The target is a DUF7344 domain-containing protein from the Haloarculaceae, possibly just one domain of it.

Target sequence: MLSNQRRRVALVTLSDASTPLDLETCAELIAERESGVDATDESVRNRVAATLHHVHFPKLSEFGMIDYDADANRVESVAD

The binder is a nanobody, numbered sequentially along its chain rather than by an antibody scheme.

Starting sequence: EVQLVESGGGLVQPGGSLRLSCAASGGLSSTDMVGWFRQAPGKEREFVAAIILGLGITAYADSVKGRFTISADNSKNTAYLQMNSLKPEDTAVYYCAKENDEDSTDWGQGTLVTVSS

The predicted pose of the binder on its target:
Amino acid sequence: MLSNQRRRVALVTLSDASTPLDLETCAELIAERESGVDATDESVRNRVAATLHHVHFPKLSEFGMIDYDADANRVESVAD
Amino acid sequence: EVQLVESGGGLVQPGGSLRLSCAASGGLSSTDMVGWFRQAPGKEREFVAAIILGLGITAYADSVKGRFTISADNSKNTAYLQMNSLKPEDTAVYYCAKENDEDSTDWGQGTLVTVSS
């Protein structure tokens, strides 16, 4: 999956969910939307979570689309 | 690399309006996330507004909500920032930014907005 495609899937997924939402739950929900991914596999969810934490959520937060608390591993809000 | 060119900055009195433009020489696509940031002298660059073109999702800094509007015209490869009810604290160099597929950000050179009596 292209990196900016995951950011788009992440934002759509988060917009459908109630915030605040922890990183582990985000990774599960986003993995469920990605084709070819076994969302029940813990190692898959952990790899998704790592890229969300280090790449996607910081970028989305920088552009004001979410409020990500990296110390708490939690999305606090999503832009309207 | 995409080149971003901002225009529309200038000197305006408090309460006035300006419209900034950001022309993207490499084009804009429906997957692009485009934003405006600003940097006042002696301060860190701060987020102002952003849009995801294909989704139509917008975001604004609290300090500009209700006063600034971001938009884009894909046929002109241009994003816009309409700034109304300008205040002296809006004085800054305004930068256009666009994310790309390589997880980096393309930045414009900036356009100066001065709000002063």

The target's site is mostly helical. It offers hydrophobic side chains (L11, V12, V55, L60, F63 and the loop residue M65) alongside polar and charged ones (S3, N4, Q5, R7, R8, K59, E62). All structures and binding outcomes here are computed, and none has been tested experimentally.

## Design 1: T31N/T105N

With T31N/T105N, the binder is predicted to bind better than the starting design, and both replacements carry forward. In CDR3, T105 hydrogen-bonds to target K59. N105 keeps that bond, adds one to target E62 and lies against F63, plausibly because its amide can both accept and donate. In CDR1, position 31 only grazes target N4 and R8 either way. Neither replacement is tested alone.

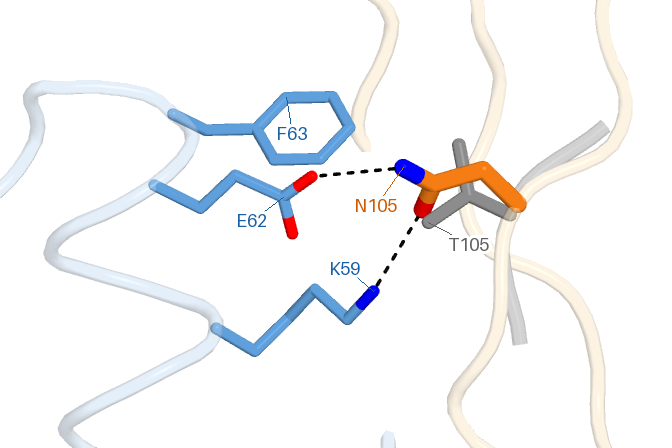
T105N beside target K59, E62 and F63, with the old side chain gray, the new one orange and target residues blue. Each close-up shows one of several predicted models, with close polar atoms joined by dashes; the text counts only contacts that most of the models share.

## Design 2: N105L

The N105L mutant is expected to bind far less avidly than the best design so far. No reliable complex emerges. Leucine is close to asparagine in size but cannot hydrogen-bond to target K59 or E62, suggesting that polarity matters here.

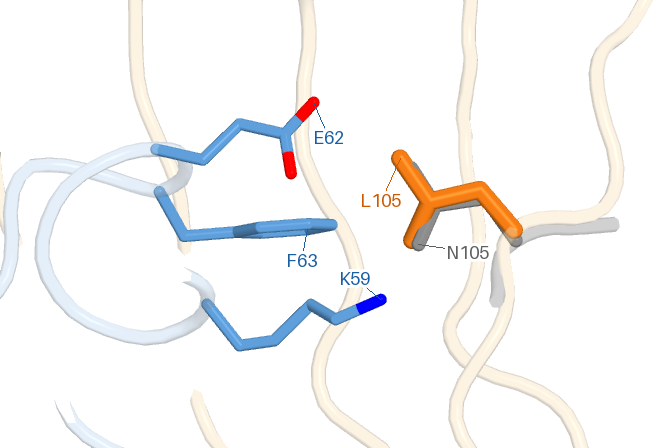
N105L with target K59, E62 and F63.

## Design 3: A50L/T58H

After A50L/T58H in CDR2, the binder shows a large predicted loss in affinity. A50 rests against target F63, while T58 only brushes target A79 and D80. Leucine may crowd F63, but the variant has no dependable placement, and histidine could also contribute.

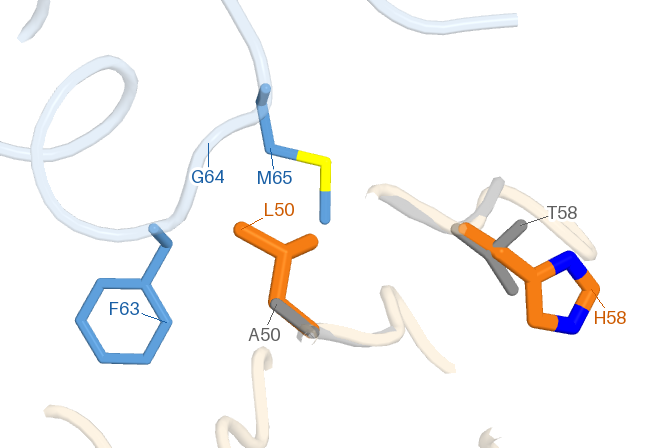
A50L/T58H laid onto the earlier pose, with target F63, G64 and M65.

## Design 4: G35V/D101N

As for G35V/D101N, the modelled binder ends up binding far worse. It finds no convincing position, although G35 in CDR1 only skims target F63, and D101 in CDR3 only skims target M1. Such light contacts do not explain the result.

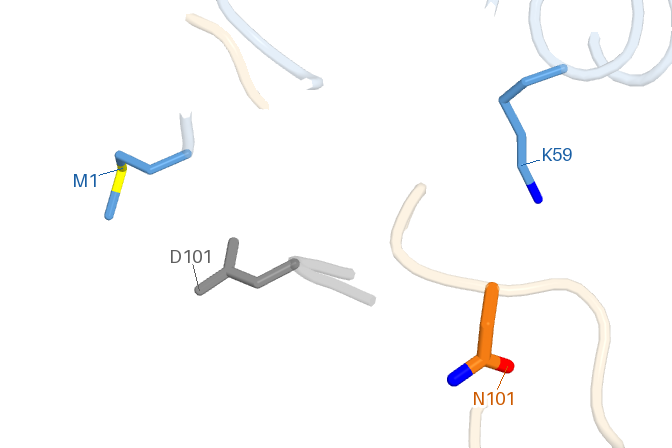
D101N laid onto the earlier pose, with target M1 and K59.

## Design 5: D103H/N105Q

The D103H/N105Q mutant is predicted to bind less avidly than the best design so far. In CDR3, D103 forms a salt bridge with target R7 and a hydrogen bond to S3. Histidine makes neither, merely resting against target S3 and V55. Q105 keeps the hydrogen bond to target E62 but loses the one to K59. Either loss could matter.

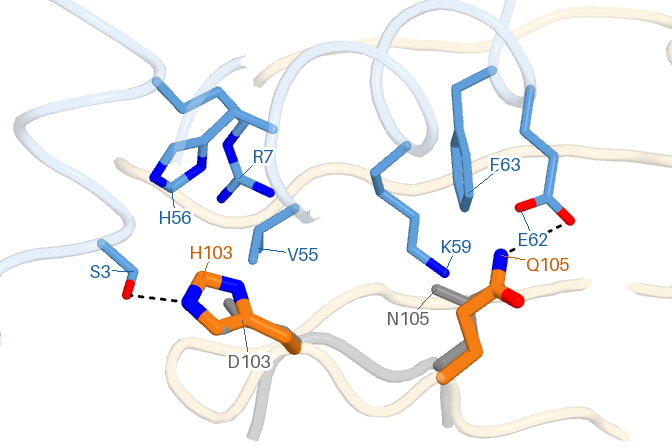
D103H/N105Q with target S3, R7, V55, K59, E62 and F63.

## Design 6: A59V/N105Q

After A59V/N105Q, computed affinity falls sharply. Binder A59 in CDR2 sits against target G64 and M65. Q105 still allowed a complex in design 5, but here none forms reliably, so the branched valine may be too bulky beside this target loop.

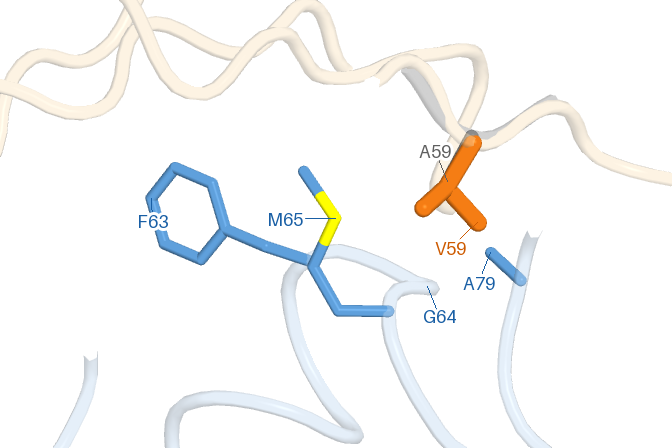
A59V laid onto the earlier pose, with target F63, G64, M65 and A79.

## Design 7: G35Y

With G35Y alone, the binder is expected to bind far worse. Its placement becomes uncertain. Glycine hardly reaches target F63, but a light contact need not mean spare room: a tyrosine ring could collide with the target or with neighbouring binder residues.

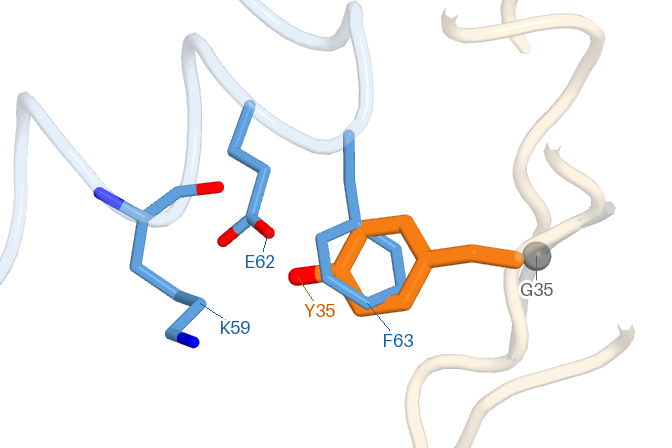
G35Y laid onto the earlier pose, with target K59, E62 and F63.

## Design 8: S30Q/E99D

The S30Q/E99D mutant is predicted to bind more avidly, and becomes the best design so far. In CDR3, D99 keeps glutamate's salt bridge with target R7 and also touches K59, so the shorter acid may fit better among these positive charges. In CDR1, Q30 brushes target R8, where serine had no steady contact. Nearby, binder N31 gains contact with target Q5, and binder D32 hydrogen-bonds to N4. The credit belongs to the pair.

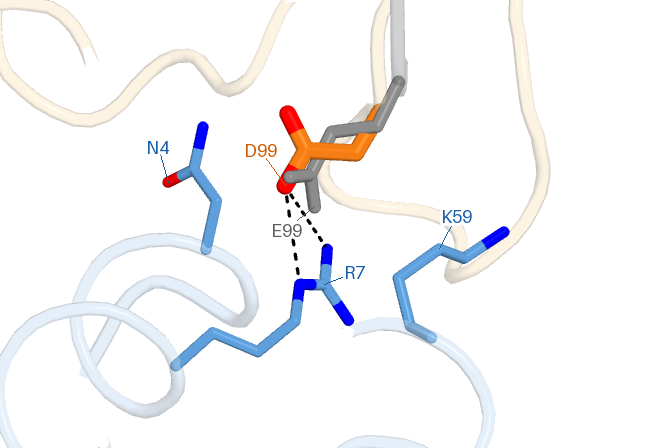
E99D with target N4, R7 and K59.

## Design 9: L55Y/S104D

After L55Y/S104D, the binder shows a predicted loss in affinity. In CDR2, tyrosine touches target R8 and V12 as leucine does, and in CDR3, D104 gains a backbone hydrogen bond to target K59. However, binder N31, D32 and I57 lose their contacts with target Q5, N4 and L11, respectively, which may outweigh that gain.

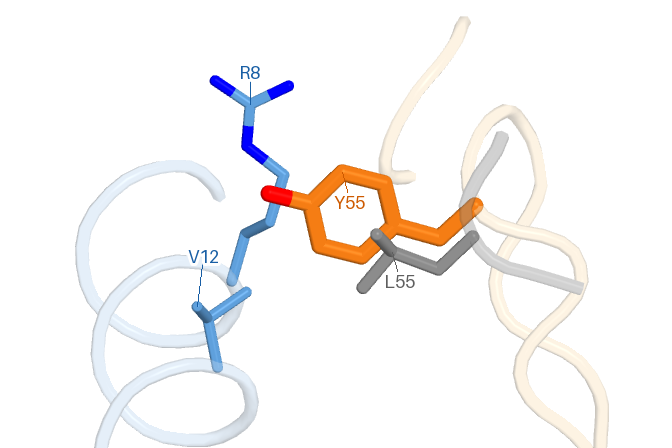
L55Y with target R8 and V12.

## Design 10: G35N

As for G35N, the modelled binder ends up binding far worse. Again there is no trustworthy complex. Valine, tyrosine and asparagine differ widely in chemistry, which suggests that this spot near target F63 needs glycine's small size or backbone freedom.

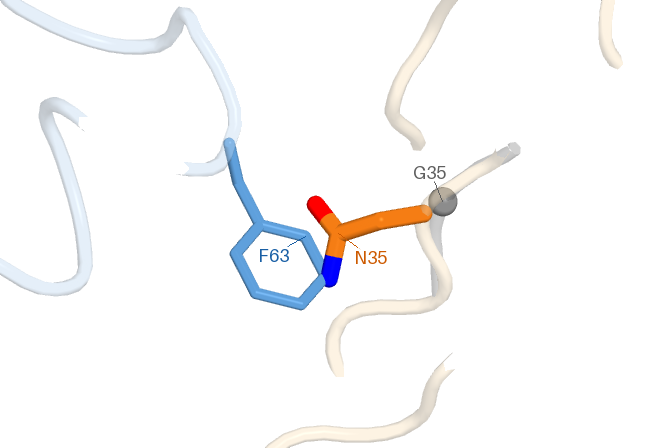
G35N laid onto the earlier pose, with target F63.

## Design 11: M33I/D101Y

The M33I/D101Y mutant is expected to bind less avidly than the best design so far. In CDR1, flexible M33 reaches target K59, L60 and F63, whereas the shorter, branched isoleucine reaches only F63. Y101 adds contacts with target S3 and N4, but binder D103 loses its hold on S3, R7 and V55. Both replacements may contribute.

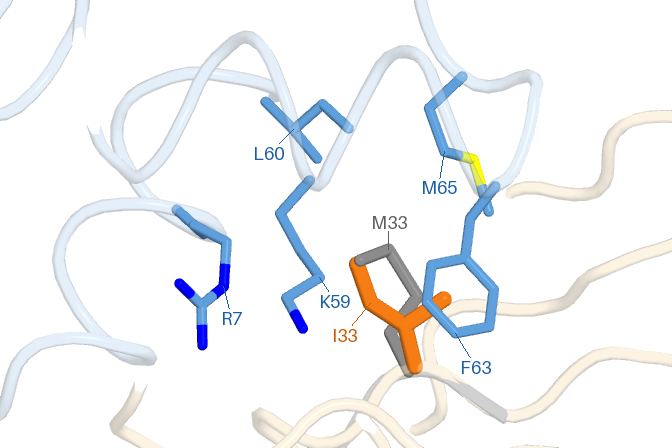
M33I with target R7, K59, L60, F63 and M65.

## Design 12: D103G/N105S

After D103G/N105S, computed affinity drops. Glycine gives up the salt bridge to target R7 and the hydrogen bond to S3. Serine still bonds to target K59 but no longer reaches E62 or F63. As in design 5, both positions change together, so their costs cannot be separated.

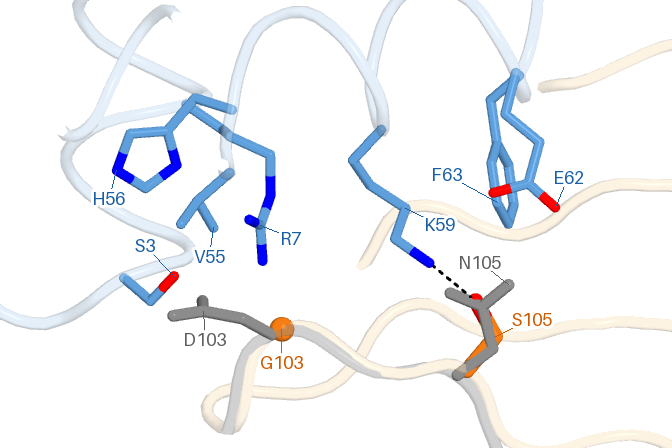
D103G/N105S with target S3, R7, V55, K59, E62 and F63.

## Design 13: N31Q/S104Y

With N31Q/S104Y, the binder is predicted to bind worse. By now N31 nestles against target N4 and Q5 and hydrogen-bonds to R8. Glutamine only leans on R8, and binder D32 loses its bond to N4, so the longer amide may fit poorly. Y104 gains a backbone hydrogen bond to target K59, as D104 did, again without a net benefit.

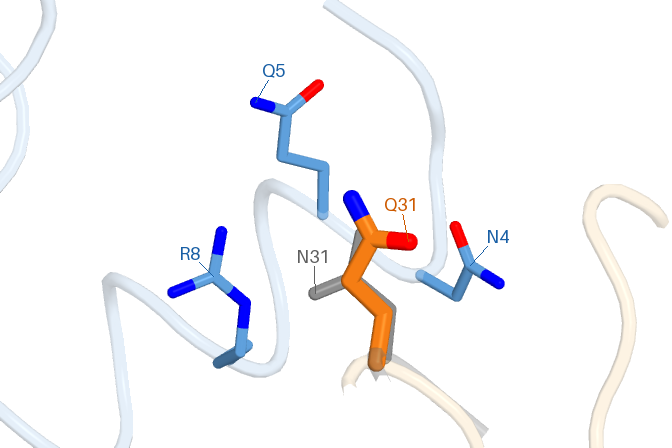
N31Q with target N4, Q5 and R8.

## Design 14: V34F/D99L

The V34F/D99L mutant is expected to bind less avidly than the best design so far. L99 still lies against target R7 and K59 but cannot form a salt bridge, and binder N100 loses its backbone bond to R7. Position 34 in CDR1 only grazes target F63 either way, making the missing charge the likelier cause.

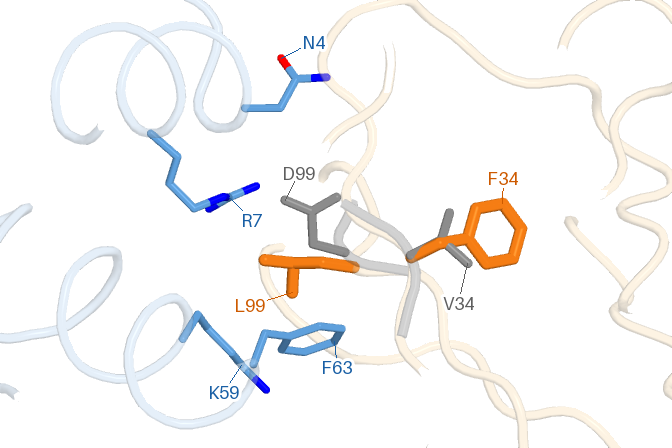
V34F/D99L with target N4, R7, K59 and F63.

## Design 15: I51V

After I51V, predicted affinity is about level with the best design so far, which stays unchanged. Both side chains at this CDR2 position scarcely meet target M65. Binder N31 loses its hydrogen bond to target R8 at no evident cost.

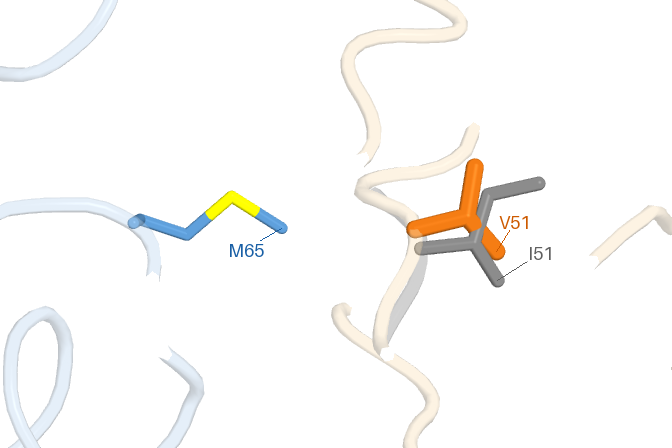
I51V with target M65.

## Design 16: L55Y

As for L55Y alone, the modelled binder ends up binding worse. Tyrosine gains a hydrogen bond to target R8 but leaves V12, and binder I52 loses contact with target L11. With design 9, this suggests that leucine suits this hydrophobic stretch of helix better than the larger ring.

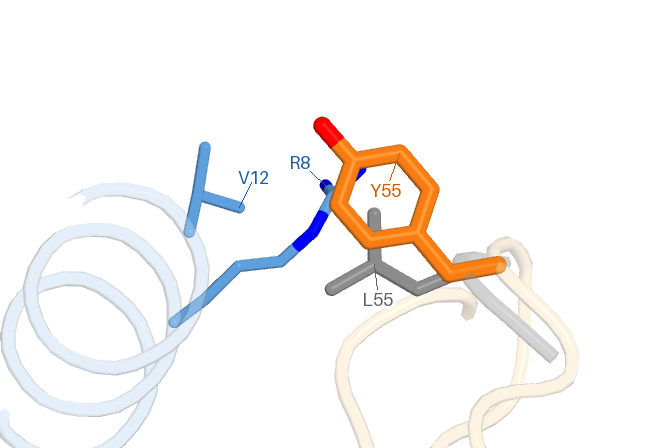
L55Y with target R8 and V12.

## Design 17: I52F

The I52F mutant is predicted to bind more avidly, and becomes the best design so far. In CDR2, phenylalanine keeps isoleucine's contacts with target L11 and M65 and extends to R7 and R8. Binder L55 and I57 also gain contacts with target L11 and A79, respectively. The ring probably fills space between the hydrophobic residues and the long arginine side chains.

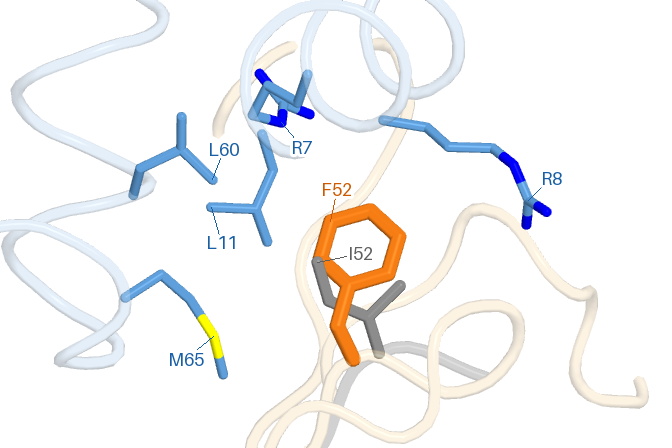
I52F with target R7, R8, L11, L60 and M65.

## Design 18: A50P/T58A

After A50P/T58A, the binder shows a computed loss in affinity. Proline keeps contact with target F63 and adds M65, while A58 loses a faint contact with target A79. CDR3 gains hydrogen bonds to target K59, but binder F47 leaves F63 and binder I57 leaves A79. Proline may distort the local backbone, though the contacts give no clear answer.

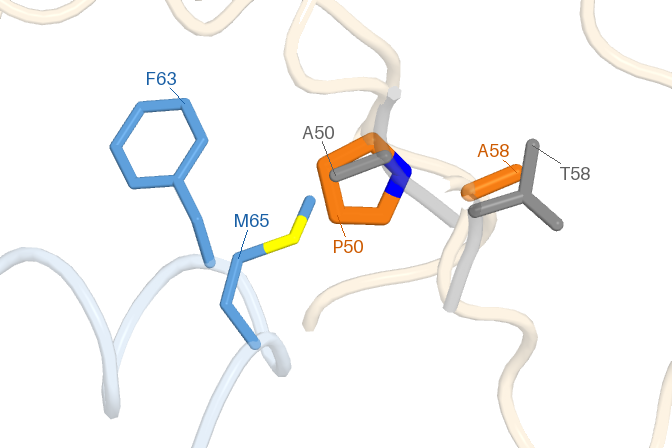
A50P/T58A with target F63 and M65.

## Design 19: M33I/F52V

With M33I/F52V, the binder is predicted to bind far worse. Isoleucine again gives up target K59 and L60. Valine retains target L11 and M65 but cannot reach R7 or R8, and binder L55 and I57 both lose L11. Shortening both side chains probably leaves the hydrophobic centre underfilled.

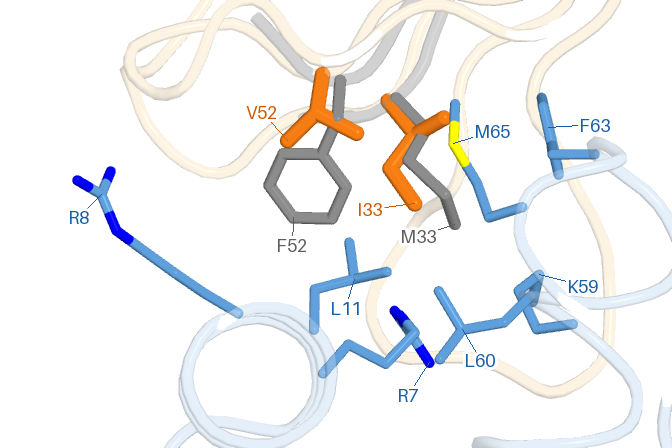
M33I/F52V with target R7, R8, L11, K59, L60, F63 and M65.

## What the target wants

The best design overall is design 17, carrying S30Q/T31N/I52F/E99D/T105N. Its modelled interface is confident, and it is predicted to bind far better than the start.

Final sequence: EVQLVESGGGLVQPGGSLRLSCAASGGLSQNDMVGWFRQAPGKEREFVAAIFLGLGITAYADSVKGRFTISADNSKNTAYLQMNSLKPEDTAVYYCAKDNDEDSNDWGQGTLVTVSS

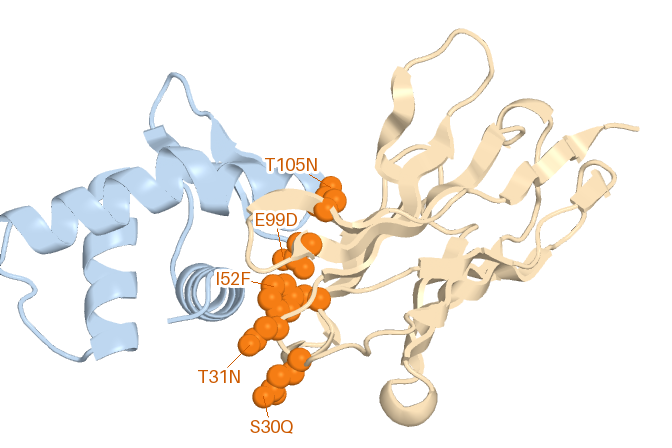
The final complex, with the target pale blue, the binder pale orange and side chains that differ from the start as orange spheres.

The predictions favor a close-fitting hydrophobic centre. Binder M33, A50 and the framework residues F37 and F47 surround target F63, while binder F52, L55 and I57 cover target L11. Position 52 benefits from an aromatic ring, 55 does better with leucine than tyrosine, and 33 appears to need methionine's reach.

Around this centre, the predictions favor short polar side chains: aspartates at binder positions 99 and 103 for target R7, asparagine at 105 for target K59 and E62, and N31 and D32 facing target N4. Much of this evidence comes from paired replacements, so individual preferences remain tentative.

They argue against replacing binder G35, putting leucine at 105 and, less directly, enlarging A50 or A59 or removing the acids facing target R7. An added hydrogen bond is no assurance of better predicted binding when neighbouring contacts are lost.